# Designing a minibinder for the strand and loop surface of a bacterial blue copper protein

The surface covered by this minibinder belongs to a bacterial blue (type 1) copper domain-containing protein. It consists of strands and neighboring loops, where leucine, isoleucine and aromatic side chains lie beside an aspartate and small polar residues. All structures and outcomes described here were computed, and none was measured.

Target sequence: MLNRFRAVFVFLVFCGGSLIAAEHEVGQKNKGFTVESLKIKVGDVVSFPNYDTFYHNVYSLSPTKIFDLGSYSQGKTQKVKFEKPGKITVQCAIHPEMKMTIDVQ

Starting binder, 86 residues: MNINELISEKKKELYEFLKELFKEYGVENAPEKAREIVEKFEEESEEELDEMVDENFKDHLEEIEAKRKIVEAKVLIWQIYHLLNA

The predicted pose of the binder on its target:
């Protein structure tokens, strides 16, 4: 009995501040990102589903979060967790006009 | 410029970029290692080529400037891969 009560208390304290990370979607459709700019909080996740029939890439050179998700086909999704505040420009390597901005607060 | 010439120019760009990057980080036989990656496009997946780049920077992968330059190399890899499969 006592161990279950302590475990519940520790779990509640441990989980109370960190379980609410939102997930956001920024799609790739018609050679564009479906969202031009997005404001998120530290710890949030962004998914980048490919809705086009051809391959896309998603990358960032911004110091806040540097990544390259490689290439992926229609119906596939890659995700990025953003752990530092700052502004990120997100691009596709193939379609240079494809840009969007993520502002992590 | 036809697609084969564009691919060749992009491969030269990648080779020079990787060679200088490997030299900057003290990678032994930088020209040979850069050439190895550039010659493998028809044999390896994009993911395997990215891993070949990463293997040369194990101690530096979390350094901001190294990470940025490695992603620049990987963007070039993706661009070549796309042209080859266009």
């Amino acid at each position: 009995m006592l161990n279950r009560f302590r475990a519940v208390f520790v779990f509640l304290v441990f989980c109370g501040g960190s379980l609410i990370a939102a997930e956001h979607e920024v799609g790739q459709k018609n050679k564009g990102f479906t969202v031009e700019s997005l404001k998120i909080k530290v710890g949030d996740v962004v998914s980048f589903p490919n809705y086009d029939t051809f391959y896309h890439n998603v990358y960032s050179l911004s110091p806040t979060k540097i990544f390259d998700l490689g290439s992926y086909s229609q119906g596939k999704t890659q995700k990025v967790k953003f752990e530092k505040p700052g502004k990120i420009t997100v691009q596709c390597a193939i379609h240079p006009e494809m840009k969007m901005t993520i502002d992590v607060q | 410029m036809n697609i084969n010439e564009l691919i060749s120019e992009k491969k030269k760009e990648l080779y020079e970029f990787l060679k200088e990057l490997f030299k900057e980080y003290g990678v032994e036989n930088a020209p040979e290692k850069a050439r190895e990656i550039v010659e493998k496009f028809e044999e390896e997946s994009e993911e395997e080529l990215d891993e070949m780049v990463d293997e040369n920077f194990k101690d530096h992968l979390e350094e901001i400037e190294a990470k940025r330059k490695i992603v620049e190399a990987k963007v070039l890899i993706w661009q070549i891969y796309h042209l080859l499969n266009a």

In the starting model, binder helix 4 ran from target L61 and I66 past Y59 to A93 and I94, while helix 3 approached target D68 and S71. A script chose the swaps, and each variant was built on and compared with the parent sequence, meaning the best design up to that point.

## Variant 1: K67Y + E72F + K74L

On helix 4, K67 rested against target I66, E72 lay against target L61, and K74 grazed target D68. The calculation strongly disfavored the variant, and no reliable binding pose emerged. Hydrophobic side chains might seem natural partners for leucine and isoleucine, but the lost charges may have helped stabilize or orient the helix.

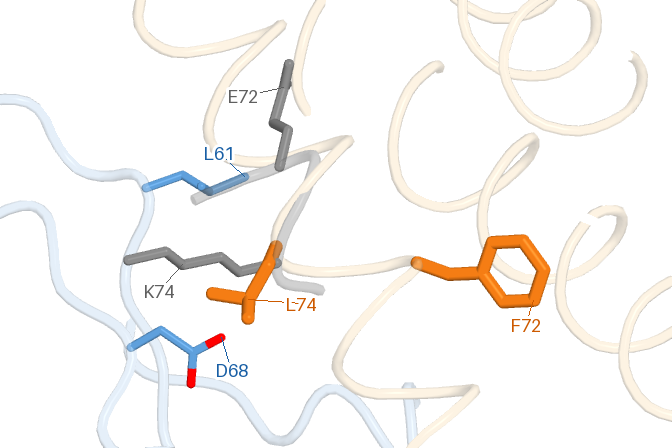
K74L and E72F near target L61 and D68, with old side chains in gray, new ones in orange and target residues in blue. In every panel, a dashed line is a polar contact in that particular model; the description keeps to bonds found in a majority of the models.

## Variant 2: E46I + V71W

E46, on helix 3, hydrogen-bonded to target S71 and sat near the like charge of target D68. V71, on helix 4, nestled among target L61, I66, F67 and D68. This pair was heavily disfavored, and the binder could not be placed with confidence. Tryptophan was probably too large for the valine's niche, although isoleucine also cannot make glutamate's hydrogen bond.

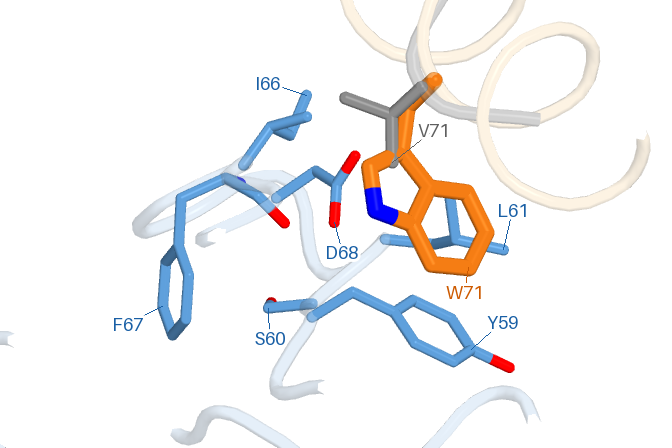
V71W laid onto the parent's pose, among target Y59, L61, I66, F67 and D68.

## Variant 3: E46D + R68E

These swaps shortened E46, the partner of target S71, and reversed the charge of helix 4's R68, which leaned on target L61. The variant was strongly disfavored and had no dependable pose. Extra negative charge may be unwelcome on a face that approaches target D68.

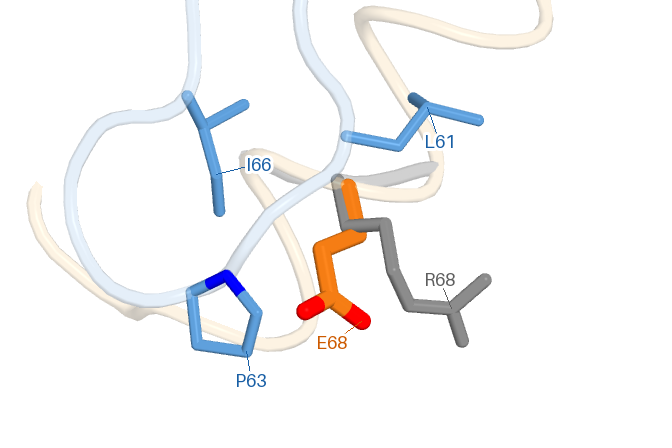
R68E overlaid on the parent's pose, beside target L61, P63 and I66.

## Variant 4: D50S + F57M

Both positions lay on helix 3, where D50 sat close to the negative charge of target D68 and F57 made no lasting target contact. The calculation strongly favored this variant, which became the parent sequence.

Neither new residue touched the target steadily. Binder W78, however, gained packing and a hydrogen bond with target D68 while leaving target Y55 and S71, and binder E46 lost its hydrogen bond. Relief of repulsion between the aspartates is a plausible explanation, though F57M could have contributed through the binder's own fold.

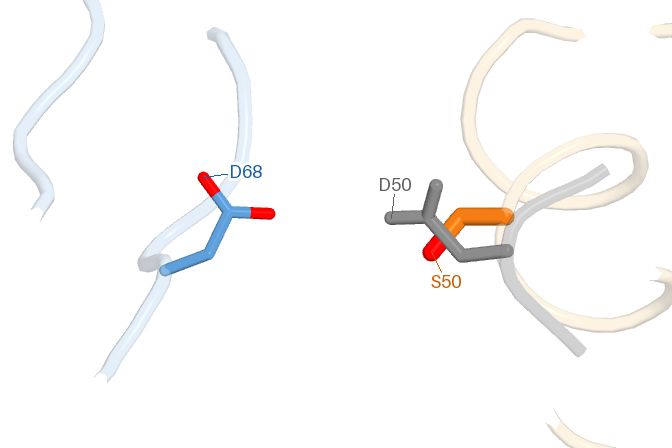
D50S shown with target D68.

## Variant 5: I64W + W78N + Q79L

Along helix 4, I64 brushed target I66, and Q79 hydrogen-bonded to the backbone of target A93. W78 covered target N57, G70 and A93 as well as bonding to D68. The combination was disfavored by a wide margin.

W64 reached target P63 and I66, and binder E46 and H82 gained hydrogen bonds to target S71. Yet N78 kept only target N57 and A93, and L79 merely skimmed target A93 and I94. Losing the ring and the bonds to target D68 and A93 probably outweighed the gains.

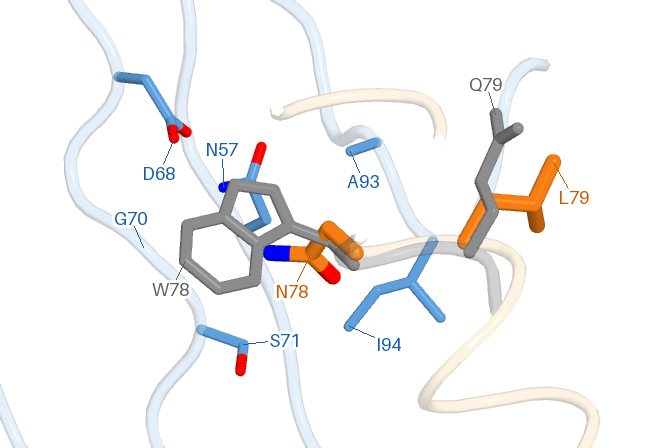
W78N and Q79L with target N57, D68, G70, A93 and I94.

## Variant 6: K67L + V75L

K67 lay against target I66, and V75, in the middle of helix 4's contact face, met target Y59 and A93. Placing leucine at both was strongly disfavored by the calculation. No convincing complex formed, perhaps because the longer side chain at 75 held the helix away from the surface.

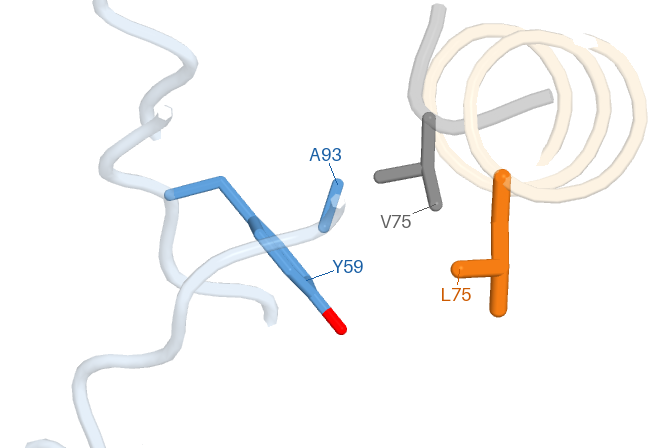
V75L next to target Y59 and A93.

## Variant 7: E46D + R68M + V71L

In this parent, E46 only grazed target S71, R68 rested on target L61, and V71 fitted among target Y59, L61, I66, F67 and D68. The calculation heavily disfavored the swaps and left the pose uncertain. Leucine branches farther from the backbone than valine and may have fitted poorly, but its effect was not isolated.

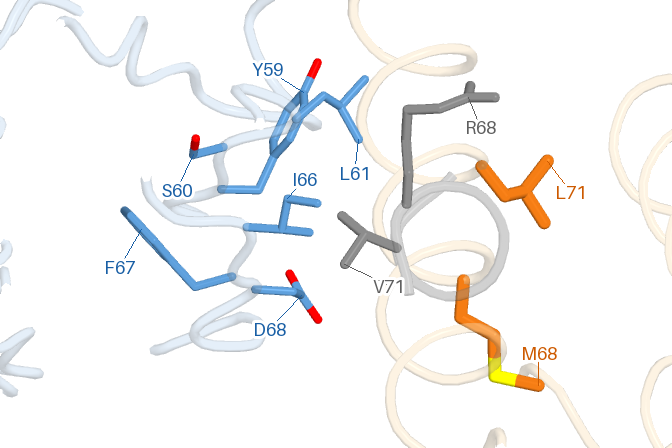
V71L and R68M laid onto the parent's pose, near target Y59, L61, I66, F67 and D68.

## Variant 8: E46H + Q79Y

Rings replaced E46, in light contact with target S71, and Q79, which bonded to the backbone of target A93. The result was strongly disfavored. H46 formed a hydrogen bond to target S71, but Y79 made only glancing contact with target A93 and I94. The loss of glutamine's backbone bond seems the likelier cost.

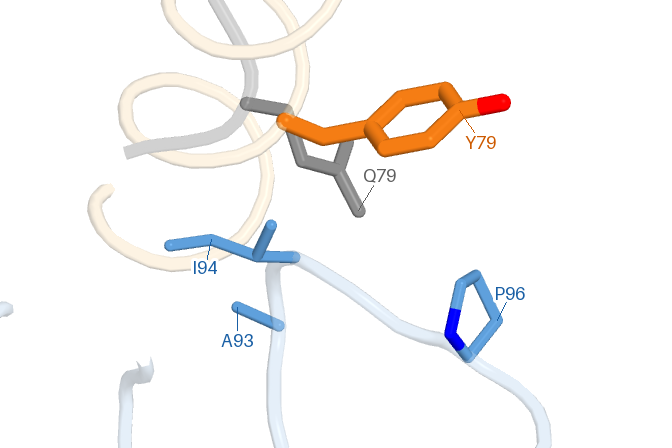
Q79Y beside target A93, I94 and P96.

## Variant 9: E46V + E72K

E46 sat at the fringe of target S71, while E72 pressed against target L61. This variant was sharply disfavored by the calculation. V46 had no persistent contact, and K72 scarcely reached target L61. Binder V71 also lost target Y59 and D68, and binder W78 traded target N57 for S71, suggesting that helix 4 had become less well seated.

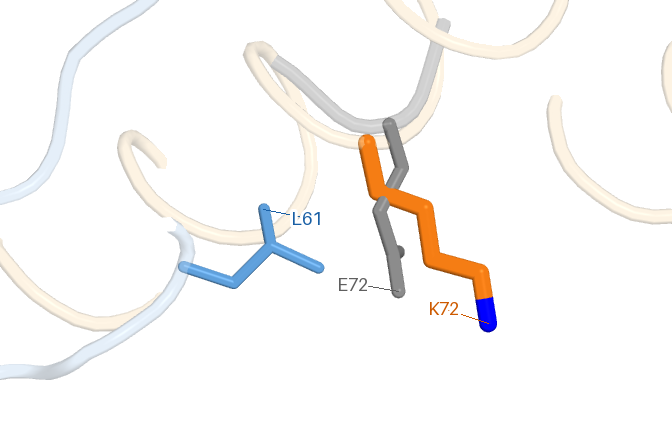
E72K alongside target L61.

## Variant 10: V71I + W78Y

V71 occupied the niche around target Y59, L61 and I66, and W78 spanned target N57, D68, G70 and A93. The calculation favored the pair, making this the new parent sequence.

Both new residues kept their predecessors' contacts, including the hydrogen bond to target D68, which a tyrosine hydroxyl can donate just as a tryptophan NH can. Binder E46 regained its bond to target S71, and binder R68 shifted from target L61 to I66. The fit may have improved subtly, but neither swap can be credited alone.

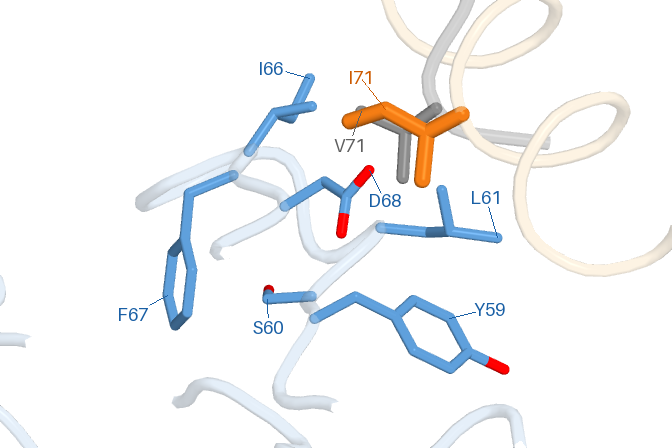
V71I among target Y59, L61, I66, F67 and D68.

## Variant 11: E16D + M57L

Neither E16 on helix 1 nor M57 on helix 3 touched the target consistently. The calculation was essentially indifferent, so the parent sequence stayed. The replacements also made no steady contact, and such conservative swaps away from the interface probably disturbed little.

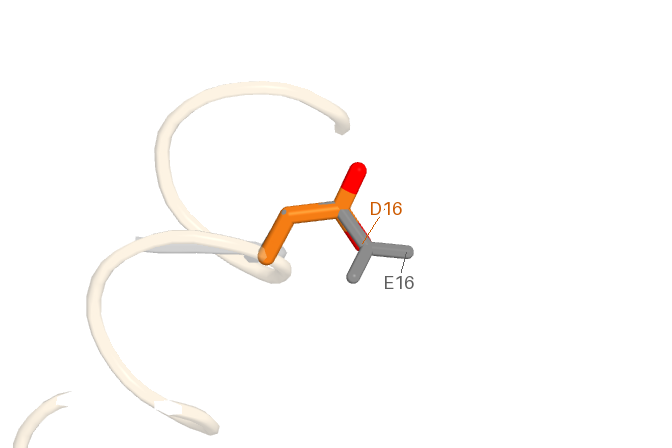
E16D, with no target residue near enough to draw.

## Variant 12: K67A + E72K

K67 and E72 lay against target I66 and L61, respectively. Changing them was disfavored. A67 lost contact with the target, whereas K72 still met target L61 and binder R68 returned to it. Lysine's long hydrocarbon stem at 67 may provide useful packing, although the charge reversal at 72 could also have mattered.

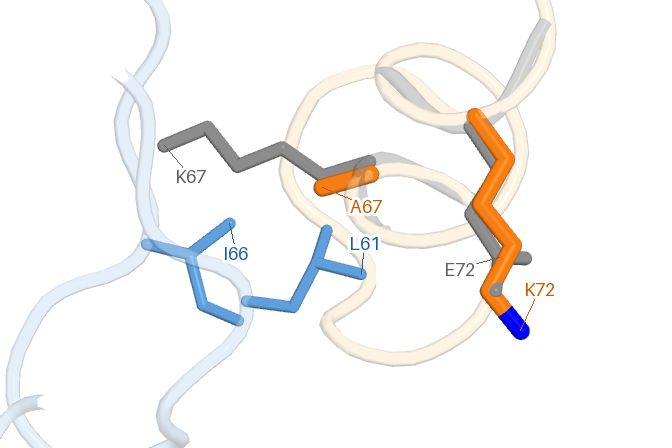
E72K and K67A with target L61 and I66.

## Variant 13: I71S + Q79I

Binder I71 filled the niche beside target Y59, L61 and I66, and Q79 held the backbone of target A93. The calculation strongly disfavored this variant. The binder adopted a different pose, with its new serine making no stable contact and I79 lying against target Y59, D68 and A93. Removing a hydrophobic anchor and a directional bond together probably let the helix slip.

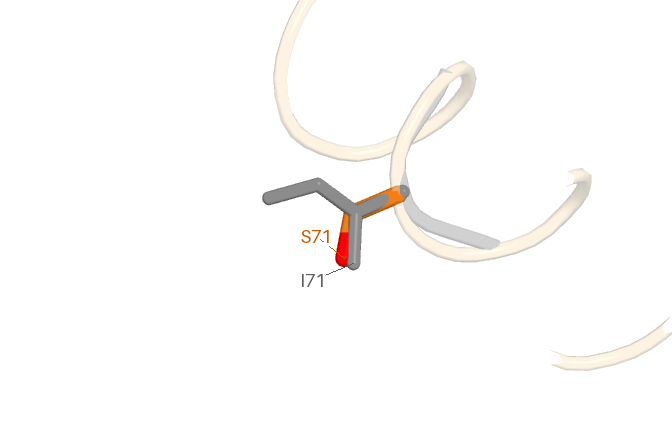
I71S with the parent binder laid onto the variant's pose, and no target residue close enough to draw.

## Variant 14: K12E + I71V + A86Q

K12 on helix 1 and A86 at the chain's end had no steady target contact, while I71 sat among target Y59, L61, I66, F67 and D68. This set was favored by the calculation and carried forward as the parent sequence.

The restored valine kept those neighbors except target F67, and binder R68 moved from target I66 back to L61. E12 and Q86 stayed off the interface, so the contacts do not explain the gain or show that valine beats isoleucine.

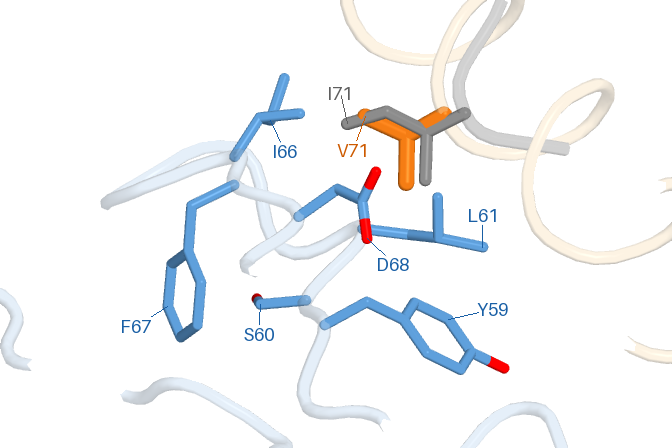
I71V amid target Y59, L61, I66, F67 and D68.

## Variant 15: E46L + R68Y

E46 hydrogen-bonded to target S71, and R68 lay along target L61. The calculation disfavored replacing them. Y68 touched both target L61 and I66, but L46 only brushed target S71. The broader packing may not have repaid the loss of the polar contact.

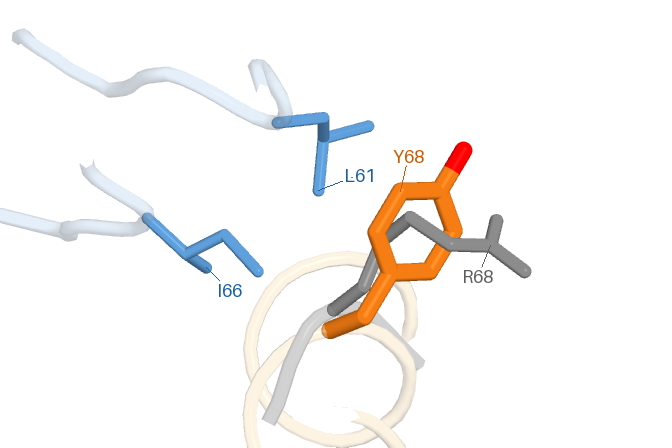
R68Y near target L61 and I66.

## Variant 16: R68W + V71W

Tryptophans replaced R68, which rested on target L61, and V71, which was tucked among target Y59, L61, I66 and D68. The variant was heavily disfavored, with no trustworthy pose. As in variant 2, crowding at binder position 71 is a likely cause, perhaps compounded by another large ring a turn away.

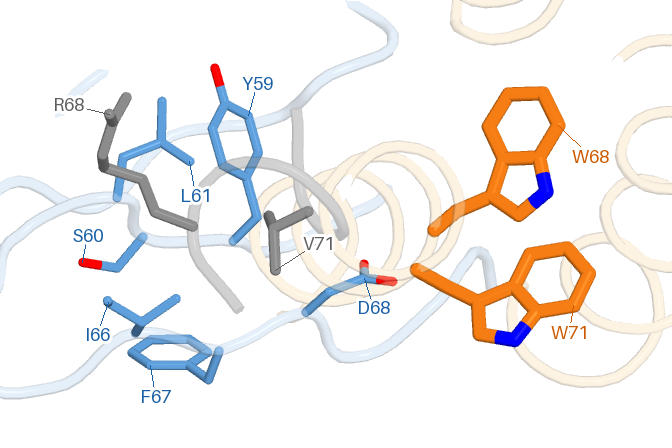
V71W and R68W overlaid on the parent's pose, with target Y59, L61, I66, F67 and D68.

## Variant 17: E46H + R68V + K74Y

Before the swaps, E46 bonded to target S71, R68 met target L61, and K74 lightly touched target D68. The calculation disfavored the variant by a large margin and could not settle on a pose. Removing positive charges near an acidic target residue may have hurt, though there were no reliable contacts to confirm this.

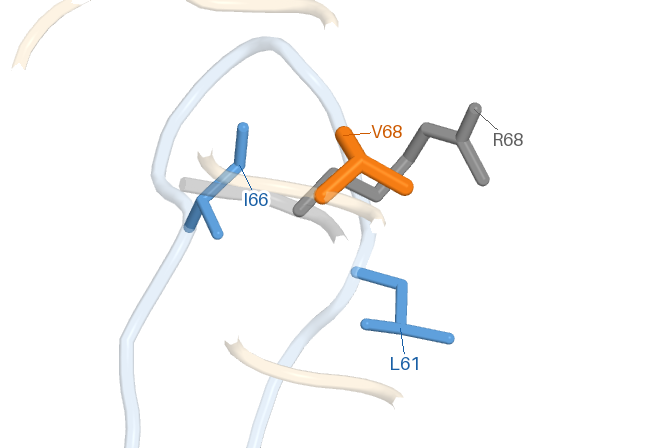
R68V beside target L61 and I66.

## Variant 18: V71A + E72D + V75M

V71 sat in its niche, E72 flanked target L61, and V75 lay over target Y59 and A93. Together these swaps were strongly disfavored, and the binder's placement became uncertain. Shortening the first two side chains while lengthening the third probably spoiled the match between the surfaces.

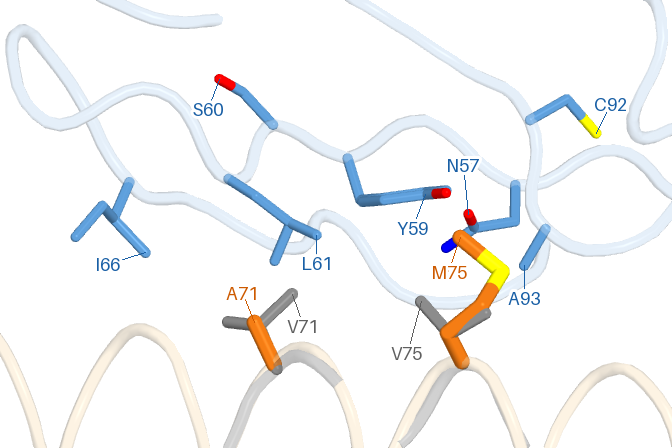
V71A and V75M laid onto the parent's pose, near target Y59, L61, I66 and A93.

## Variant 19: R68I + Y78L

R68 contacted target L61, while Y78 covered target N57, G70 and A93 and hydrogen-bonded to target D68. The calculation heavily disfavored the pair and produced no well-defined complex. Leucine offers neither a flat ring nor a side-chain donor, which is a plausible reason, although R68I may have shared the blame.

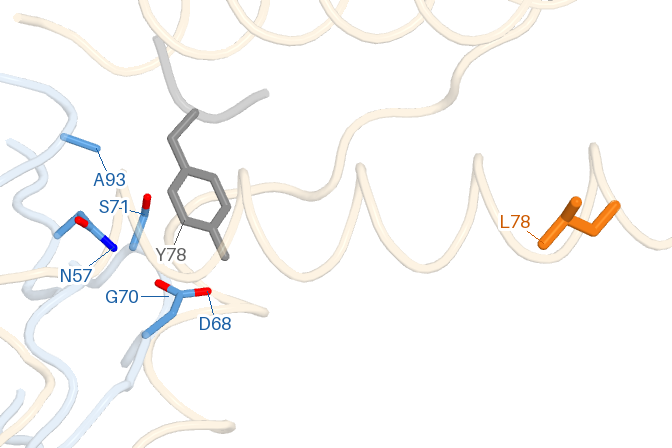
Y78L overlaid on the parent's pose, with target N57, D68, G70, S71 and A93.

## What this target wants from a binder

Variant 14 was the best design overall and was strongly favored over the start, with a confidently predicted interface. It carried K12E + D50S + F57M + W78Y + A86Q, with position 71 back at valine.

Final sequence: MNINELISEKKEELYEFLKELFKEYGVENAPEKAREIVEKFEEESEEELSEMVDENMKDHLEEIEAKRKIVEAKVLIYQIYHLLNQ

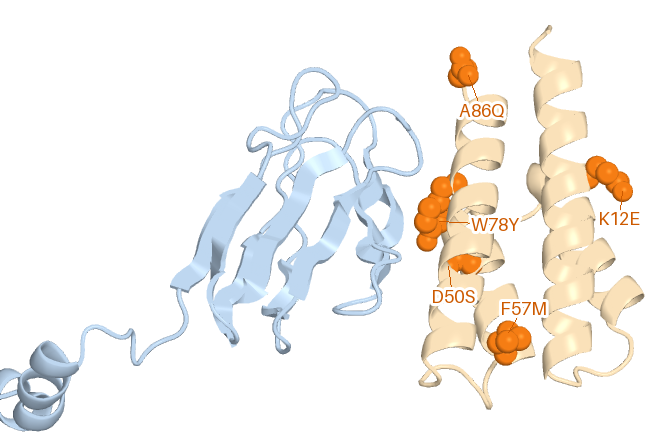
The final complex, with the target in pale blue, the binder in pale orange and side chains that differ from the start as orange spheres.

Every variant combined swaps, so preferences at single positions are inferences. The predictions favored an interface carried by binder helix 4, with valine or isoleucine at 71 against target Y59, L61 and I66, and valine at 75 against target Y59 and A93. At 78 they favored an aromatic donor, tyrosine or tryptophan, that could hydrogen-bond to target D68, and at 79 a glutamine bonded to the backbone of target A93.

Around that core, the favored designs kept the long, charged K67, R68 and E72 against target I66 and L61, and E46 near target S71. Binder H82 rested on target I94 but was never varied. The largest predicted gain came when a neutral serine replaced binder D50 near target D68, together with F57M.

The predictions argued against extra negative charge near target D68, very large or very small residues at binder position 71, longer ones at 75, and giving up the hydrogen bonds at 78 and 79. They also disfavored every variant that traded the binder's charged rim residues for hydrophobic ones.